# Reshaping a nanobody against an HTH Mu-type domain-containing protein

The target is an HTH Mu-type domain-containing protein from Burkholderiales.

Target sequence: MPQETRRALARKYKETVRPAGVFAVRNTLSGRLYVAGSLDVEGAMNRARFELGLGSHRNKALVRDWAAHGAANFSFEVIDRVKERDDPAFDRAAELEKLLVLWREELQCHGDRGYDAP

Starting nanobody, numbered sequentially rather than by an antibody scheme: EVQLLESGGGEVQPGGSLRLSCAASGFTISNSPMSWYRQAPGKQREWVSYILSSGYTRYAESVKGRFTISRDNAKNTLYLQMSSLRAEDTAVYYCAKKSPASLSVESPSPEGVWGQGTLVTVKP

Computed backbone of the complex, before any changes:
Amino acid sequence: MPQETRRALARKYKETVRPAGVFAVRNTLSGRLYVAGSLDVEGAMNRARFELGLGSHRNKALVRDWAAHGAANFSFEVIDRVKERDDPAFDRAAELEKLLVLWREELQCHGDRGYDAP
Amino acid sequence: EVQLLESGGGEVQPGGSLRLSCAASGFTISNSPMSWYRQAPGKQREWVSYILSSGYTRYAESVKGRFTISRDNAKNTLYLQMSSLRAEDTAVYYCAKKSPASLSVESPSPEGVWGQGTLVTVKP
């Protein structure tokens, strides 16, 4: 392949493997959910798993339950992804924020059912 | 027992319209996200649309503006109104209820509840 074509394919591949979306961390013992969004949803899930293992994640209730119950009792799942458009005016961050709000409401991840505020 | 039964498929000319129905029993459709998927011959099943418990709807880019998902809670029935149909819309269409074991709405789950499907054929 021409060098320019190979660079274009490599660039496209990197761009296409970074989906924006909403993920959940589920306490499988209680059913409690932590729901978060990221412009790189796979990376954010990996980072959350790493931070929970170190006790450094910013959600302290989730950190406490993770330490008490162990990693095997938590699951990670992408809930939904931003539908990307080939349109320069498409604002992926705005769409992600909307999606996050909708899914947090749908899953009722507040109070006793989740790890998000009170 | 949770069951889903799709109907309303058939043959249609390009540019035509069809309304698919999905009768649900064993659960209340307004209490759960509901989805439509489709599978063209030789292809993987792909997501078409969902409706959330709130009534919020989303669509795959390929059908946006042409398809409308809706529900009738009194009849416990999900609908897909299809218009401006094209040859690439030819597929078996499935409705699906999200599994309690899975939070994903876009990825088919073997643990989810699926109907048997209804065939839509758009003539060339």
């Amino acid at each position: 392949m021409p060098q320019e074509t190979r660079r274009a394919l490599a660039r496209k591949y990197k761009e296409t493997v970074r989906p924006a979306g909403v993920f959940a961390v589920r306490n499988t013992l209680s059913g409690r959910l932590y729901v978060a969004g990221s412009l790189d949803v796979e990376g954010a899930m990996n980072r959350a798993r790493f931070e929970l293992g170190l006790g450094s994640h910013r959600n302290k209730a989730l950190v406490r339950d993770w330490a008490a119950h162990g990693a095997a009792n938590f699951s990670f799942e992408v809930i939904d992804r931003v539908k990307e458009r080939d349109d320069p005016a498409f604002d992926r961050a705005a769409e992600l924020e909307k999606l996050l709000v909708l899914w947090r409401e749908e899953l009722q991840c507040h109070g006793d059912r989740g790890y998000d505020a009170p | 027992e949770v069951q889903l039964l799709e109907s309303g498929g058939g043959e249609v000319q390009p540019g035509g319209s069809l309304r698919l129905s999905c009768a649900a029993s064993g659960f209340t459709i307004s209490n759960s996200p509901m989805s439509w998927y489709r599978q063209a011959p030789g292809k993987q099943r792909e997501w078409v649309s969902y409706i959330l418990s709130s009534g919020y709807t989303r669509y795959a880019e390929s059908v946006k503006g042409r398809f409308t998902i809706s529900r009738d809670n009194a009849k416990n029935t999900l609908y897909l109104q299809m218009s401006s149909l094209r040859a690439e819309d030819t597929a078996v269409y499935y409705c699906a209820k999200k599994s309690p074991a899975s939070l994903s709405v876009e990825s088919p789950s073997p643990e989810g509840v699926w109907g048997q499907g209804t065939l839509v054929t758009v003539k060339p």

Every structure and binding outcome here comes from computation, with no experimental measurement behind it.

## Trial 1: Ala101→Ser

Ala101→Ser, in the binder's CDR3 loop, leaves the modelled interaction essentially unchanged. Alanine only grazes target Arg26, whereas serine hydrogen-bonds to it through the backbone. However, the neighbouring binder Pro100 loses its own backbone bond to that arginine, so the bond seems simply to move along by one residue. The starting design remains the parent, the best design so far and the one on which the next mutation is made.

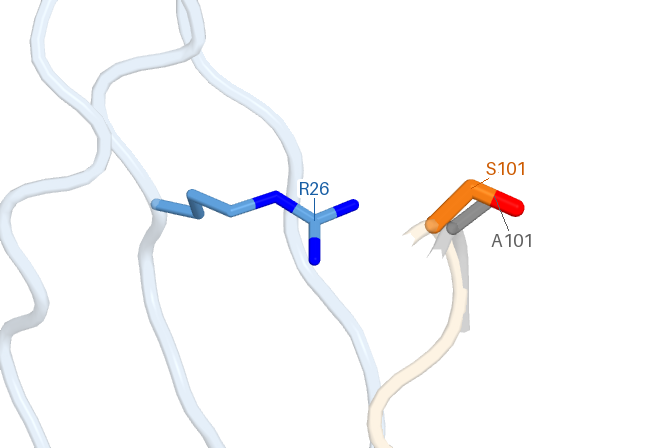
Ala101→Ser beside target Arg26, with the old side chain in gray, the new one in orange and the target in blue. The close-ups each come from a single predicted structure, whose polar contacts are dashed; some don't hold up in repeat predictions, and the text doesn't count them.

## Trial 2: Leu52→Lys

With Leu52→Lys in CDR2, the nanobody is far less likely to bind, by the model. Leucine rests against Trp103 and Glu106 on a target helix. The lysine variant cannot be placed reliably on the target, so its contacts are unknown. A plausible reading is that a charged side chain is a poor substitute for a hydrophobic one beside the tryptophan ring, even with a glutamate nearby. Leu52 stays.

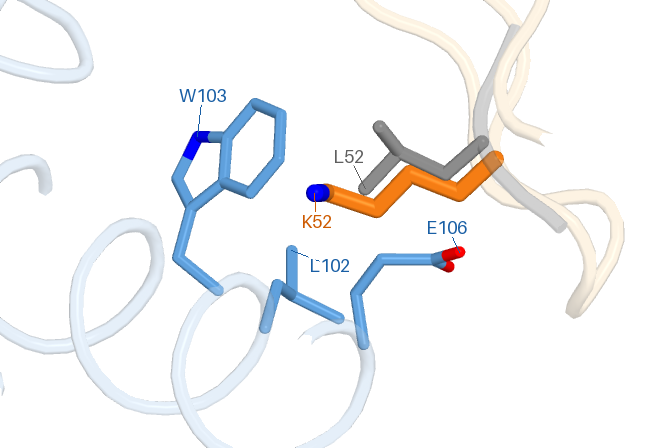
Leu52→Lys with target Leu102, Trp103 and Glu106.

## Trial 3: Ser53→Tyr

The modelled interaction gets weaker with Ser53→Tyr in CDR2. Serine holds target Glu106 with both its backbone and its hydroxyl. Tyrosine keeps the backbone hydrogen bond but replaces the side-chain bond with packing. Binder Ser54 picks up a bond to the glutamate, while binder Pro33, Tyr50 and Pro100 lose contacts with target Glu106, Trp103 and Arg26, respectively. The large ring appears to disturb the wider fit, and the mutation is dropped.

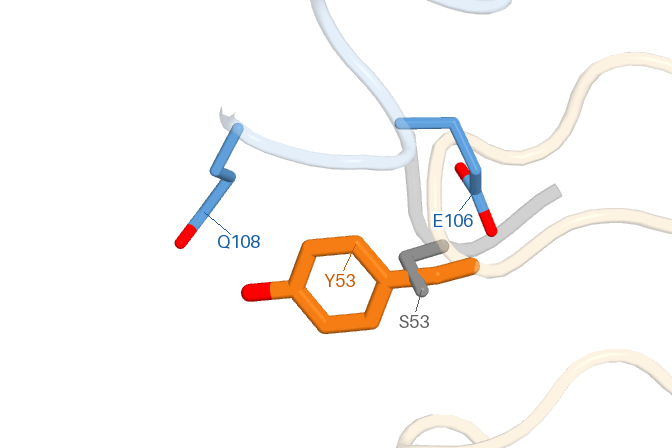
Ser53→Tyr with target Glu106 and Gln108.

## Trial 4: Glu106→Tyr

Mutating the binder's own position 106 in CDR3, Glu106→Tyr, makes binding about as likely as before, by the model. The glutamate forms a salt bridge with target Lys83 but sits close to the similarly charged target Asp80. Tyrosine gives up both charge interactions, packs against target Asp80 and Arg81, and hydrogen-bonds to Asp80 and the Arg81 backbone. Gains and losses seem to cancel, and the parent is unchanged.

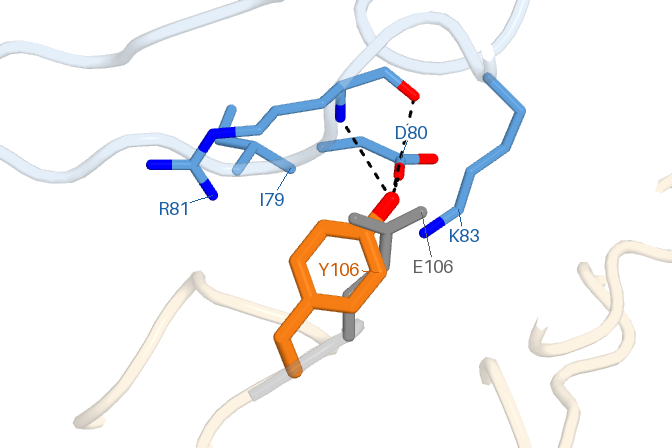
Binder Glu106→Tyr with target Ile79, Asp80, Arg81 and Lys83.

## Trial 5: Arg58→Asn

Arg58→Asn in CDR2 strengthens the modelled interaction. Arginine forms a salt bridge with target Asp80 and leans on target Leu99, while asparagine merely brushes target Lys83 and Glu95.

The gain may come from a neighbour. Binder Tyr56 now hydrogen-bonds to Glu95 and packs against Leu99, suggesting that the shorter side chain lets it settle onto the target helix. That apparently outweighs the lost salt bridge and the lost packing of binder Tyr50 and Leu52 against target Trp103 and Glu106, respectively. This variant becomes the parent.

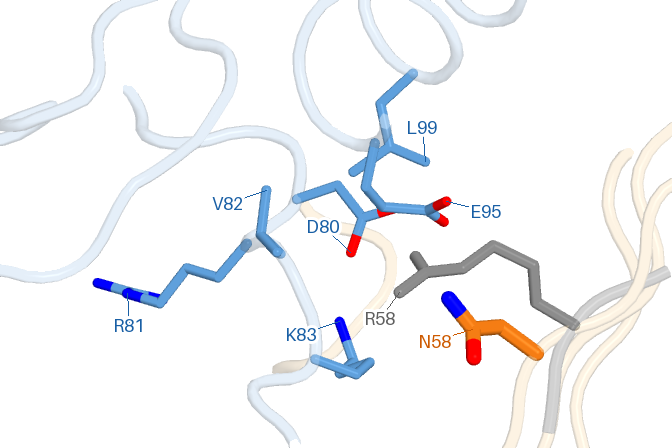
Arg58→Asn among target residues including Asp80, Lys83, Glu95 and Leu99.

## Trial 6: Ser104→Ala

After Ser104→Ala in CDR3, the modelled interaction holds steady. Both residues pack against target Glu77 and bond to it through the backbone, which needs no hydroxyl. Elsewhere, an unfavorable pairing of binder Lys64 with target Arg85 disappears, but so does a salt bridge between binder Glu106 and target Arg81. The parent keeps its serine.

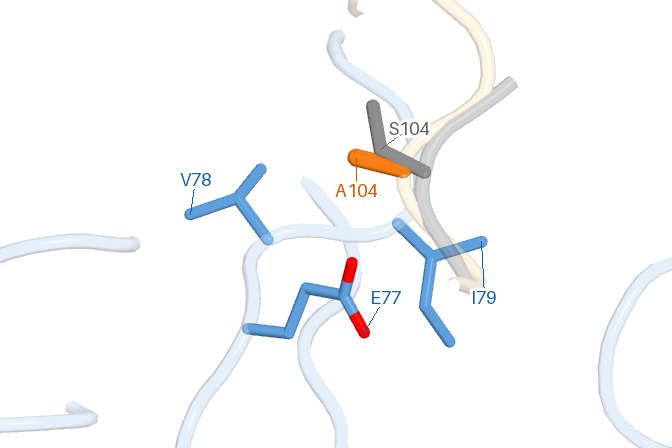
Ser104→Ala with target Glu77, Val78 and Ile79.

## Trial 7: Tyr50→Glu

By the model, Tyr50→Glu in CDR2 makes binding far less likely. Tyrosine lies against target Asp80 and hydrogen-bonds to it. No dependable arrangement emerges for the variant, so the explanation rests on chemistry: glutamate removes both the ring and the hydrogen-bond donor, and its negative charge would probably repel the aspartate. Tyr50 is retained.

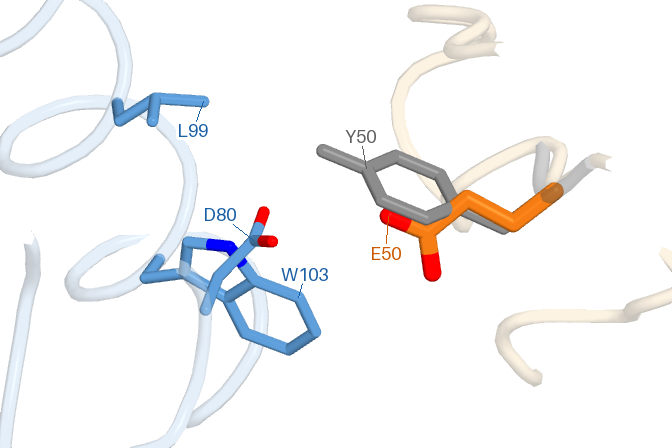
Tyr50→Glu, laid onto the parent's pose, with target Asp80, Leu99 and Trp103.

## Trial 8: Pro33→Val

Pro33→Val in CDR1 yields a design that is more likely to bind, by the model. Valine touches the same target residues as proline, Trp103 and Glu106, and the only added contact is binder Leu103 packing against target Glu77. These contacts do not clearly explain the gain, though valine may fit the surface more closely or relax the backbone. Val33 joins Asn58 in the parent.

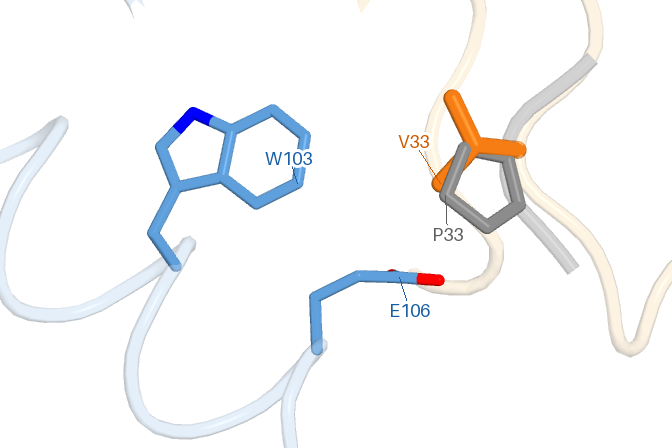
Pro33→Val with target Trp103 and Glu106.

## Trial 9: Val33→His

At the same position, Val33→His makes the modelled interaction much weaker. Histidine still meets target Trp103 but loses target Glu106, which binder Leu52 now touches instead. That small exchange hardly accounts for so large a drop. Since proline and valine both fare better, the site probably prefers a compact, nonpolar residue to a larger polar ring. Valine remains.

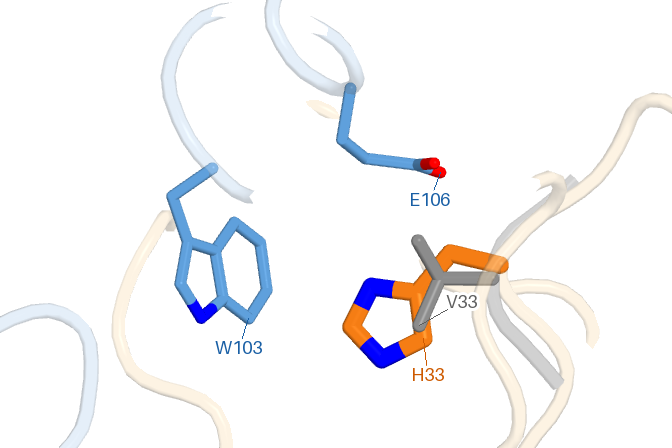
Val33→His with target Trp103 and Glu106.

## Trial 10: Ser53→Asn

A nanobody carrying Ser53→Asn is far less likely to bind, by the model. Both the backbone and side-chain hydrogen bonds to target Glu106 vanish, leaving only a glancing contact, and binder Val33 comes away from target Trp103. Together with the tyrosine result, this suggests that being polar is not enough, and that serine's short reach suits the geometry. The parent keeps Ser53.

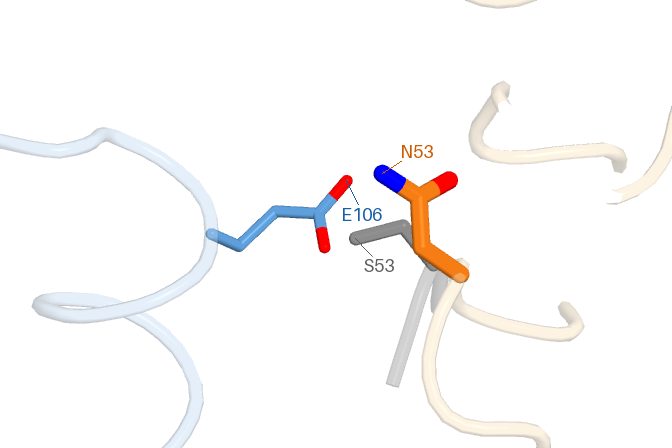
Ser53→Asn with target Glu106.

## Trial 11: Leu103→Ile

The modelled interaction weakens sharply with Leu103→Ile in CDR3. Leucine packs against target Arg26 and Glu77 and makes a backbone bond to Glu77. Isoleucine keeps that bond, but its packing partners are target Ala24, Arg26 and Ile79. Binder Ser102 loses its hydrogen bond to Glu77, while binder Ser104 gains one to the backbone of target Val78.

Branching nearer the backbone may shift the loop along the target's strands, although the contacts alone do not explain the size of the loss. The mutation is discarded.

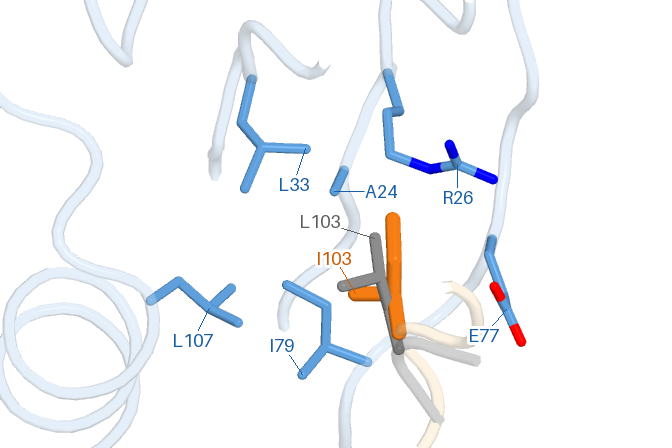
Leu103→Ile among target residues including Ala24, Arg26, Glu77 and Ile79.

## Trial 12: Glu106→Leu

Binder Glu106→Leu leaves the design less likely to bind, by the model. In this parent, the glutamate forms salt bridges with target Arg81 and Lys83, despite lying near Asp80. Leucine offers only packing, against target Ile79, Asp80 and Arg81, and binder Ser102 and Leu103 lose their hydrogen bonds to target Glu77. Tyrosine was tolerated in an earlier parent, so the position may need polar bonding more than charge itself. Glutamate stays.

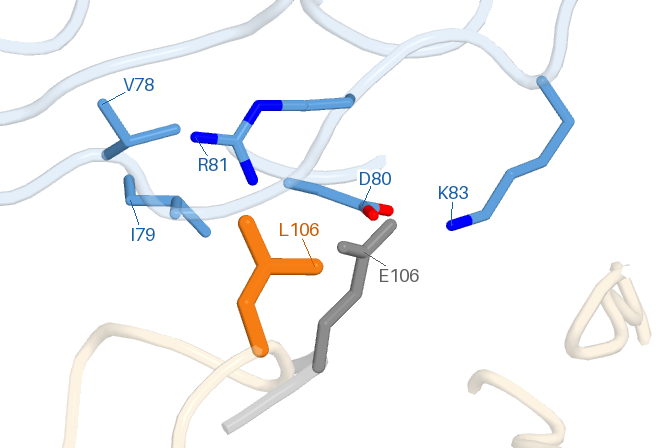
Binder Glu106→Leu with target Val78, Ile79, Asp80, Arg81 and Lys83.

## Trial 13: Tyr50→Thr

Tyr50→Thr greatly weakens the modelled interaction. Threonine has a hydroxyl but seems too short to reach target Asp80 as tyrosine does, and it makes no lasting contact with the target. Binder Asn58 bonds to Asp80 instead, while binder Tyr56 loses its hold on target Glu95 and Lys98. Both substitutions at position 50 point to a need for tyrosine's combination of ring, reach and hydrogen-bond donor. The parent stands.

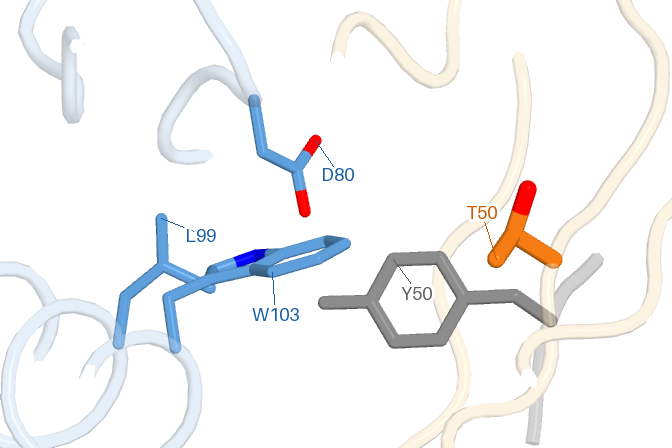
Tyr50→Thr with target Asp80, Leu99 and Trp103.

## Trial 14: Ser104→Ala

Tried again on the parent that now carries Val33, Ser104→Ala makes the modelled interaction stronger. Serine packs against target Glu77 and makes a backbone bond to it, whereas alanine only skims target Glu77, Val78 and Ile79. Binder Glu106 also loses its salt bridge to target Arg81, so the contacts offer no explanation for the improvement.

The parents here and in trial 6 differ only at position 33, which suggests that the effect depends on the surrounding sequence. Ala104 is carried forward.

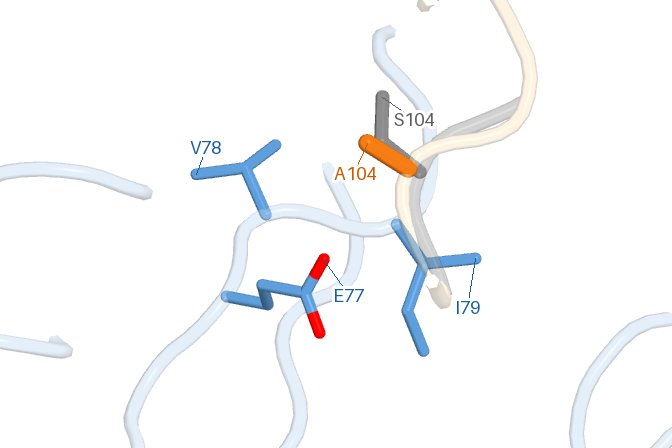
Ser104→Ala alongside target Glu77, Val78 and Ile79.

## Trial 15: Leu52→Arg

With Leu52→Arg, binding becomes far less likely, by the model. Leucine sits against target Trp103 in the parent, and the arginine variant has no trustworthy predicted placement. This echoes the lysine result and supports the inference that a long, positively charged side chain does not suit this spot. Leucine is kept.

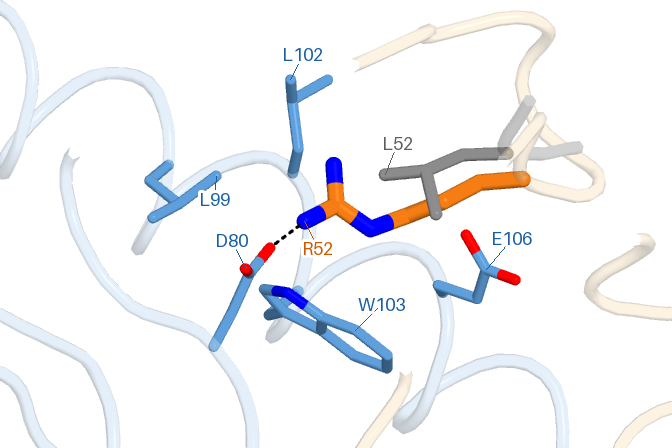
Leu52→Arg with target Asp80, Leu99, Leu102, Trp103 and Glu106.

## The resulting design

The best design combines Pro33→Val, Arg58→Asn and Ser104→Ala. By the model, it is far more likely to bind than the starting nanobody, and its interface is predicted with confidence.

Final sequence: EVQLLESGGGEVQPGGSLRLSCAASGFTISNSVMSWYRQAPGKQREWVSYILSSGYTNYAESVKGRFTISRDNAKNTLYLQMSSLRAEDTAVYYCAKKSPASLAVESPSPEGVWGQGTLVTVKP

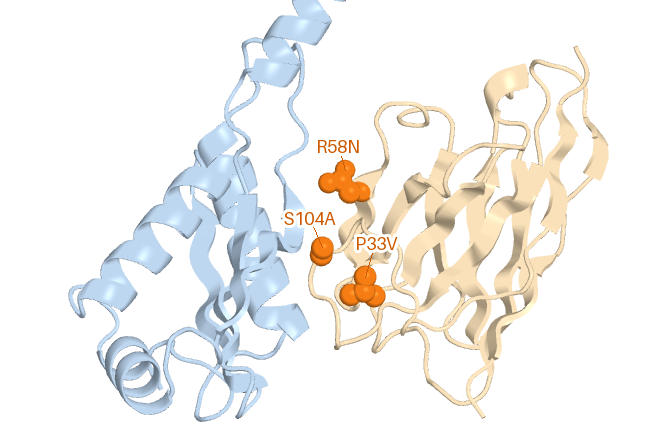
The whole final complex, with the target in pale blue, the binder in pale orange and the side chains that differ from the start as orange spheres.

## What this target wants from a binder

Around the target's helical Trp103 and Glu106, the predictions favor a compact nonpolar residue at binder position 33, with valine the best of those tried. They also favor hydrophobic leucine at 52 and a small, hydrogen-bonding serine at 53. Binder Tyr56 covers target Glu95, Lys98, Leu99 and Leu102, apparently helped by asparagine in place of the longer arginine at 58.

Along the target's strands, binder Tyr50 supplies a ring and a hydrogen bond for Asp80. CDR3 adds backbone bonds from Ala101, Leu103 and Val105 to target Arg26, Glu77 and Ile79, respectively, although Val105, like Tyr56, was never varied. In this loop the predictions prefer leucine at 103, alanine at 104 once Val33 is present, and a side chain capable of polar bonds at 106.

The predictions argue against positive charge at binder position 52, glutamate or threonine at 50, histidine at 33, larger residues at 53, isoleucine at 103 and a purely hydrophobic leucine at 106.